The target is a flavin reductase from Actinomycetes. Its site spans several strands and neighbouring loops and helices, mixing hydrophobic and polar side chains.

Target sequence: MKRLPSGVTILTTHRDGADHAMTADSFVSVSLDPVLVLVCIQRTSRFCEAVLTTRLFGVSVLAGDQEDLSRWFATPGRPLAGQLDQTPHSRGAHTGAALLDGALAHVECRVSEVHAAGDHVIVVAEVLAQSWEQEPTSALVHYLGRYGTIS

Starting minibinder: MRYRLQPIKIMGRERYVVLVIPDDVDPGENPGIKAFAFLKDDEVKNDEDALAAARELAERYLS

Predicted structure:
Amino acid sequence: MKRLPSGVTILTTHRDGADHAMTADSFVSVSLDPVLVLVCIQRTSRFCEAVLTTRLFGVSVLAGDQEDLSRWFATPGRPLAGQLDQTPHSRGAHTGAALLDGALAHVECRVSEVHAAGDHVIVVAEVLAQSWEQEPTSALVHYLGRYGTIS
Amino acid sequence: MRYRLQPIKIMGRERYVVLVIPDDVDPGENPGIKAFAFLKDDEVKNDEDALAAARELAERYLS
Repeated sequence: MKRLPSGVTILTTHRDGADHAMTADSFVSVSLDPVLVLVCIQRTSRFCEAVLTTRLFGVSVLAGDQEDLSRWFATPGRPLAGQLDQTPHSRGAHTGAALLDGALAHVECRVSEVHAAGDHVIVVAEVLAQSWEQEPTSALVHYLGRYGTIS
Repeated sequence: MRYRLQPIKIMGRERYVVLVIPDDVDPGENPGIKAFAFLKDDEVKNDEDALAAARELAERYLS
């Protein structure tokens, strides 16, 4: 059975009036019933603290023309305040998390389990809602520090 | 590439999560860490099997 590489995602969570967001390349499905996903998050990141507090997050699966979003939300030192000001988005009805416009898919998640993995945590989450672009274009991928697309 | 294997249990089922970590990344770049999760005794039998499966997938889909 073939497996395809995971695409590039932006994880989002809304805490105390602020949007936290970060790029993640490790978002994968782990169960279809119940619907579970996992993602690996750097333990020391500001996002890790926020999402483990809120226990709710959004996922925006990036289209091939969204490399700039992937780079921005991976940039060290980016400010918390205003980091989404130039990024069109809507709000997830189940999580309150920002869901980025133009993405191939949006997923809203509730943290179910957290597992230590050295300098990362593995977050296992239940999928609360998902939606997909009706006419999807290419997906953004990122391997070995290089971006590409899959049509 | 470096491979980090982390066994975990999700909903009573054991899995191996393999993180694929690039050797070198420019400063300030996203490191591009990928993850694969394999069910123990269904998809892979042991640590070595899980690492081999992850390596095959990573090598096939590199760009």

All structures and binding effects here are model predictions, not experimental findings. Each variant is compared with the current lead, initially the starting design. Swapped residues are the binder's; their contact partners are the target's.

Problem. Loop residue Pro31 grazes target His142, and helical Leu57 grazes Arg3. Is p.Pro31Asp + p.Leu57Met deleterious to binding?

Solution. No, it is predicted to be advantageous and becomes the lead. Asp31 hydrogen-bonds to target His120, and flexible Met57 rests against Arg3 and Leu4; either may help.

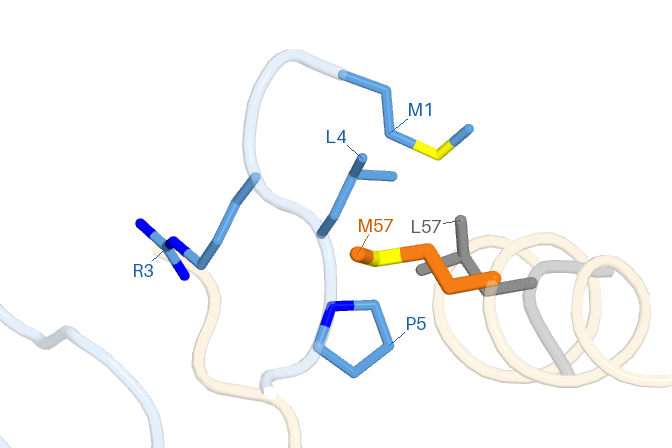
Swap p.Leu57Met near target Arg3 and Leu4, with the old side chain gray, the new orange and target residues blue. These views use one predicted model apiece and draw its polar contacts as dashes; a bond that most other predictions lack is treated as absent in the text.

Problem. On the binder's first strand, Gln6 touches target Ile122 and hydrogen-bonds to Ala116's backbone, while Ile10 meets Val124. State how p.Gln6Ser + p.Ile10His alters the interaction.

Solution. The predicted interaction is greatly diminished, and no reliable pose emerges. Shortening one side chain and making the other polar may uncover hydrophobic target surface.

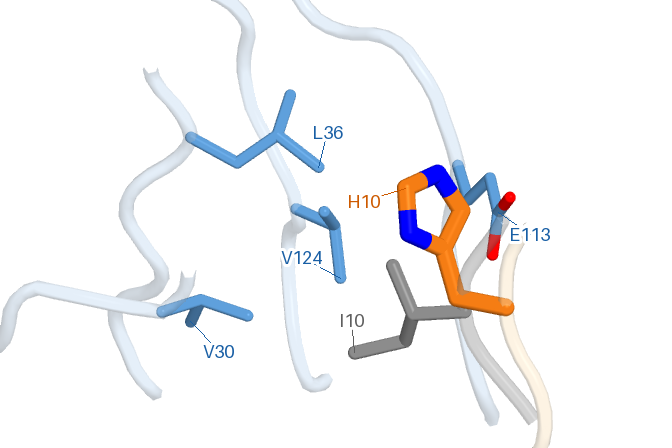
Swap p.Ile10His, overlaid on the lead's pose, near target Leu36 and Val124.

Problem. Near Gln6, Ile8 lies against target His115; helical Ala58 hydrogen-bonds through its backbone to Tyr143. Does p.Gln6Phe + p.Ile8Lys + p.Ala58Ile improve complementarity?

Solution. No, modelled binding worsens sharply. Phe6 covers target Ala117 and Ile122, Lys8 reaches His115, Ala116 and Ile122, and Ile58 meets Tyr143. Charge beside hydrophobic Ile122, or crowding at 58, could outweigh these contacts.

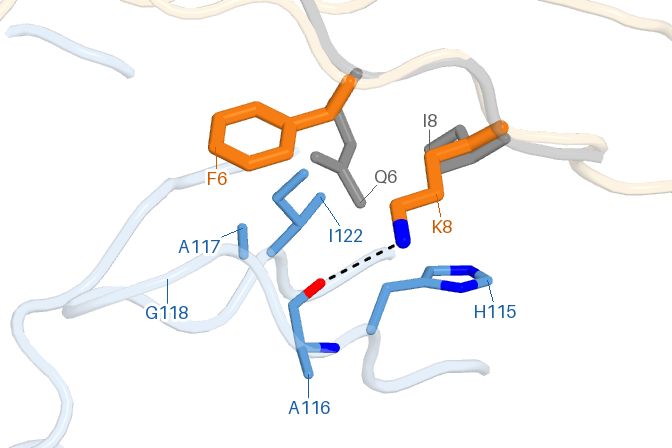
Swaps p.Gln6Phe + p.Ile8Lys near target His115, Ala117 and Ile122.

Problem. Strand residue Phe36 and helical Glu56 lack steady target contacts; helical Tyr61 rests on Pro5 and Tyr143. Does p.Phe36Arg + p.Glu56Asp + p.Tyr61His enhance binding?

Solution. No, predicted binding falls steeply, with no dependable pose. Replacing hydrophobic Phe36 with a charged residue might disturb the binder's fold, but no swap is isolated.

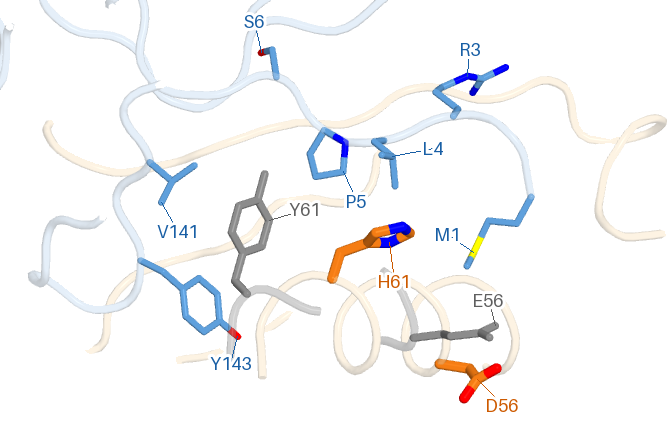
Swaps p.Tyr61His + p.Glu56Asp, overlaid on the lead's pose, with target Pro5 and Tyr143.

Problem. Gln6 touches target Ala116 and Ile122. On the third strand, Lys34 lies against Asp25 and hydrogen-bonds to His142's backbone. How does p.Gln6Ala + p.Lys34Leu alter recognition?

Solution. Predicted recognition is far worse, and the pose is uncertain. Alanine offers little to cover target Ile122, and leucine removes a positive charge beside Asp25; both may matter.

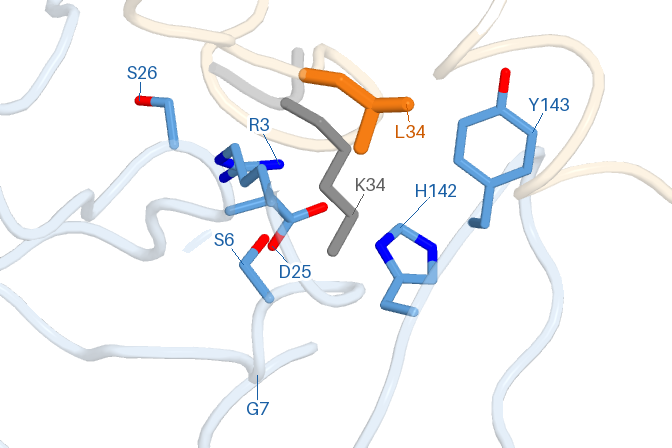
Swap p.Lys34Leu near target Asp25 and His142.

Problem. Loop residue Glu29 has no steady partner in this lead, while Tyr61 contacts target Pro5 and Tyr143. Is p.Glu29Ser + p.Tyr61Glu deleterious?

Solution. Yes, it is predicted to be deleterious. Ser29 skims target Gln42 and His120, and Glu61 keeps tyrosine's partners. Binder Asn30 gains hydrogen bonds, but Gln6 and Asp31 lose theirs, possibly explaining the decline.

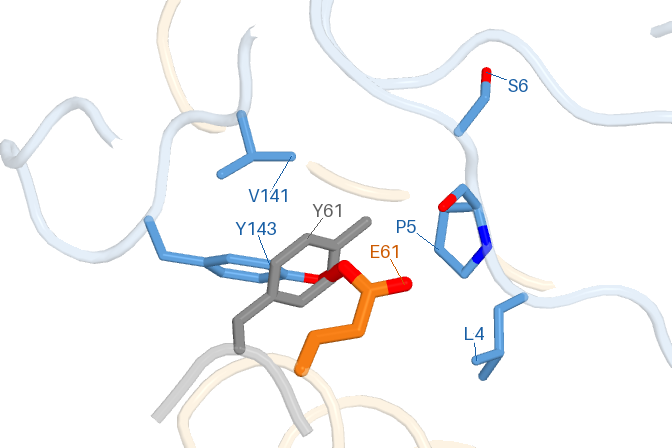
Swap p.Tyr61Glu near target Pro5 and Tyr143.

Problem. Beyond Gln6 and its partners Ala116 and Ile122, Lys9 brushes target Glu113 and His115; loop residue Gly32 brushes Asp25 and His142. State how p.Gln6His + p.Lys9Arg + p.Gly32Phe alters the interaction.

Solution. The computed interaction is essentially unaltered, so the lead stays. His6 covers target Ala117 and Ile122, Arg9 remains peripheral, and Phe32 contacts Thr23, Asp25, Ala74 and His142. Lost hydrogen bonds at binder positions 6 and 33 may offset the added packing.

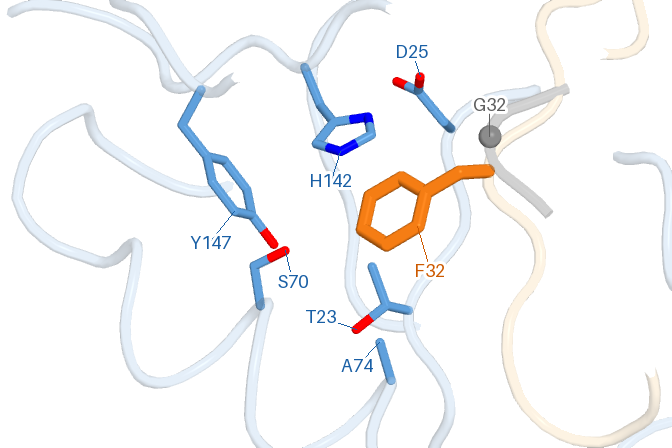
Swap p.Gly32Phe near target Thr23, Asp25, Ala74 and His142.

Problem. Second-strand Val17 sits on target Leu38 and Ile122, loop residue Ile33 touches His120 and shares a backbone hydrogen bond with Ser26, and Tyr61 meets Pro5 and Tyr143. Does p.Val17Trp + p.Ile33Leu + p.Tyr61Phe improve complementarity?

Solution. No, predicted binding worsens greatly, without a trustworthy pose. Tryptophan may be too large for valine's space, although the other swaps could contribute.

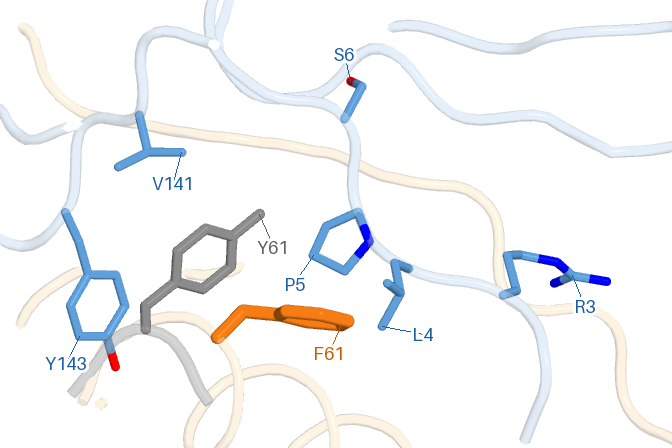
Swap p.Tyr61Phe, overlaid on the lead's pose, near target Pro5, Ser6 and Tyr143.

Problem. Gln6 contacts target Ala116 and Ile122, second-strand Arg15 contacts Val30, and Ile33 contacts Ser26 and His120. Does p.Gln6Phe + p.Arg15Tyr + p.Ile33Leu enhance binding?

Solution. Yes, predicted binding improves, and this becomes the lead. Phe6 covers target Ala117 and Ile122, Tyr15 covers Val30, and Leu33 meets Cys40 and His120. Better hydrophobic matching plausibly helps. Phe6 and Leu33 also appeared in much poorer variants, which suggests their companions caused those losses.

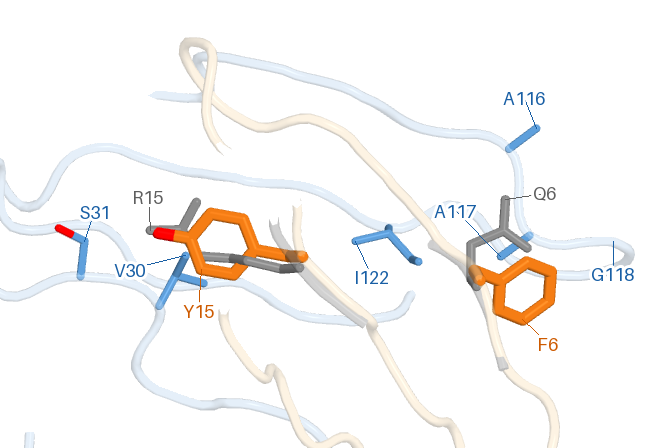
Swaps p.Gln6Phe + p.Arg15Tyr near target Val30, Ala117 and Ile122.

Problem. Terminal Met1 touches target Tyr143 and Leu144; third-strand Ala35 touches Ser26. How does p.Met1Trp + p.Ala35Leu alter recognition?

Solution. Modelled recognition is much worse. Trp1 retains only target Leu144. Leu35 adds Leu38, but binder Val17 loses that contact and Ala58 and Tyr61 lose hydrogen bonds, suggesting that extra bulk displaces neighbours.

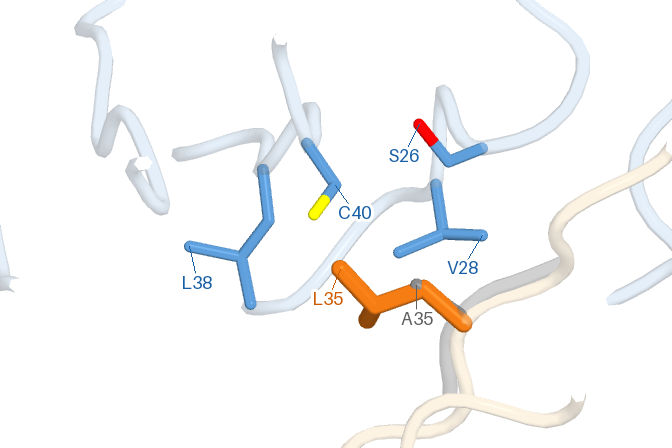
Swap p.Ala35Leu near target Ser26 and Leu38.

Problem. Phe6 covers target Ala117 and Ile122, while Lys9 skirts Glu113 and His115. Is p.Phe6Val + p.Lys9Glu deleterious?

Solution. No, it is predicted to be about neutral and is not kept. Val6 covers the same patch, so a ring seems unnecessary. Glu9 remains peripheral, probably why reversing its charge is tolerated.

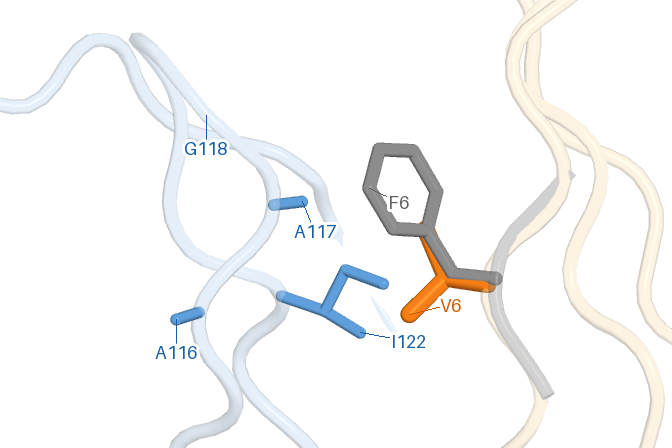
Swap p.Phe6Val near target Ala117 and Ile122.

Problem. In this lead, Glu29 forms a salt bridge with target Arg71; Lys34 touches Asp25 and hydrogen-bonds to the Ser6 and His142 backbones. State how p.Glu29Leu + p.Lys34Phe alters the interaction.

Solution. The predicted interaction is diminished. Leu29 only grazes target Gln42, and Phe34 rests on Tyr143. Losing both charges probably costs more than this packing returns.

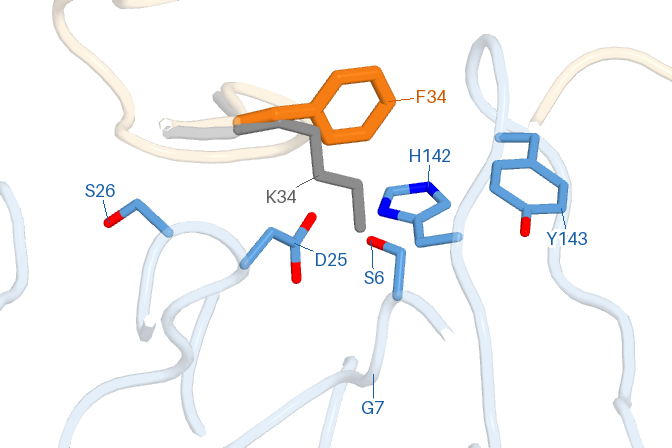
Swap p.Lys34Phe near target Asp25, His142 and Tyr143.

Problem. Loop residue Asn30 hydrogen-bonds to target Asp25 and His142; Tyr61 touches Pro5 and Tyr143 and hydrogen-bonds to Ser6. Does p.Asn30Asp + p.Tyr61Arg improve complementarity?

Solution. No, computed binding is about unchanged, and the lead stands. Asp30 merely brushes target Ala74, and Arg61 has no steady partner. New hydrogen bonds, from binder Arg13 to target Ser31 and binder Gly32 to target Asp25, may compensate.

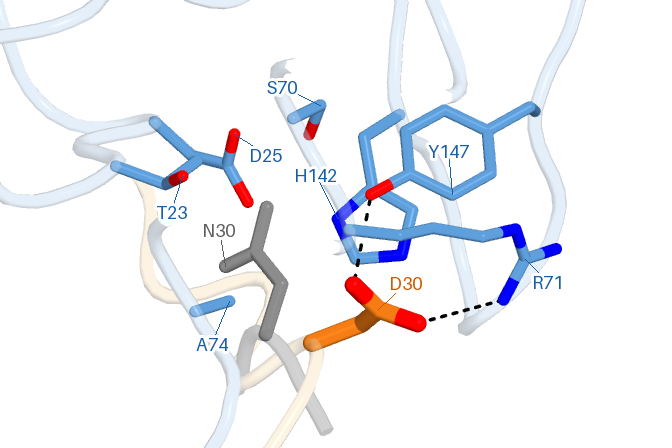
Swap p.Asn30Asp near target Asp25, Ala74 and His142.

Problem. Phe6 and Val17 share target Ile122 and cover Ala117 and Leu38, respectively. Does p.Phe6Ser + p.Val17Ala enhance binding?

Solution. No, predicted binding drops heavily. Both smaller side chains scarcely reach these partners, probably leaving the hydrophobic patch poorly covered.

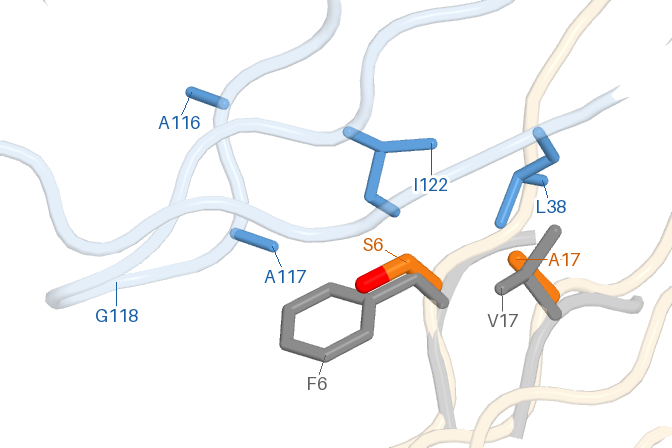
Swaps p.Phe6Ser + p.Val17Ala near target Leu38, Ala117 and Ile122.

Problem. Second-strand Ile21 has no steady target contact, while Lys34 engages Ser6, Asp25 and His142. How does p.Ile21Asp + p.Lys34Arg alter recognition?

Solution. Predicted recognition improves, and the variant takes the lead. Asp21 also lacks a partner, and Arg34 trades lysine's contacts for packing on target Tyr143. Binder Leu19 gains target Ile122, and Asp31 bonds to Gln42. Phe34 also reached Tyr143, so keeping the positive charge may matter, though Asp21 could contribute.

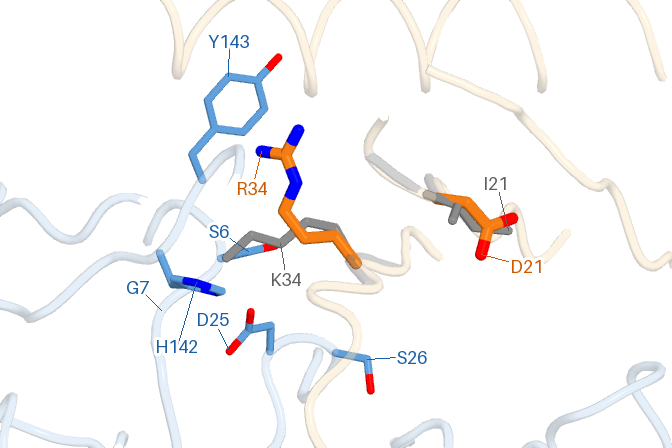
Swaps p.Lys34Arg + p.Ile21Asp with target Asp25, His142 and Tyr143.

Problem. Leu33 lies against target Cys40 and His120, and helical Leu62 against Tyr143. Is p.Leu33Met + p.Leu62Ile deleterious?

Solution. No, it is predicted to be roughly neutral and is not adopted. Met33 keeps both partners and adds a backbone hydrogen bond to target Ser26, while Ile62 only grazes Leu144. Gains and losses seem to cancel.

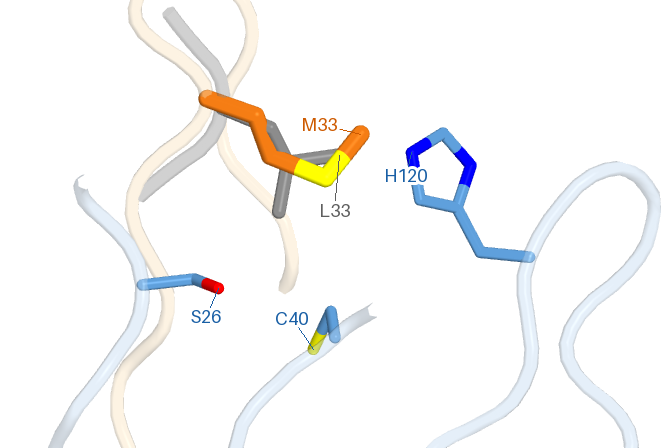
Swap p.Leu33Met near target Ser26, Cys40 and His120.

The best design carries p.Gln6Phe + p.Arg15Tyr + p.Ile21Asp + p.Pro31Asp + p.Ile33Leu + p.Lys34Arg + p.Leu57Met. It is predicted to bind far better than the start, with a confidently modelled interface.

Final sequence: MRYRLFPIKIMGREYYVVLVDPDDVDPGENDGLRAFAFLKDDEVKNDEDALAAAREMAERYLS

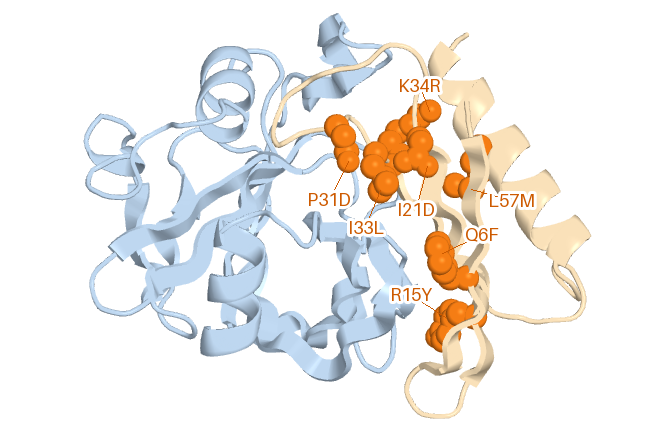
The final complex, with the target pale blue, the binder pale orange and changed side chains as orange spheres.

The predictions favor hydrophobic coverage of the target's strands: Phe or Val at binder position 6 over target Ala117 and Ile122, Ile8 and Ile10 over His115 and Val124, Tyr15 over Val30, Val17 over Leu38, and Leu or Met at 33 against Cys40 and His120. Around this, they favor Asp31 bonding to target Gln42 and His120, a positive residue at 34, and acidic Glu29 near a target arginine. Binder positions 9, 30 and 61 appear more forgiving in some combinations.

Since swaps came in groups, the cautions are inferences. The predictions disfavor Ser or Ala at binder position 6, polar residues at 8 or 10, much larger or smaller residues at 17, extra bulk at 35 or 58, and hydrophobic replacements at 34.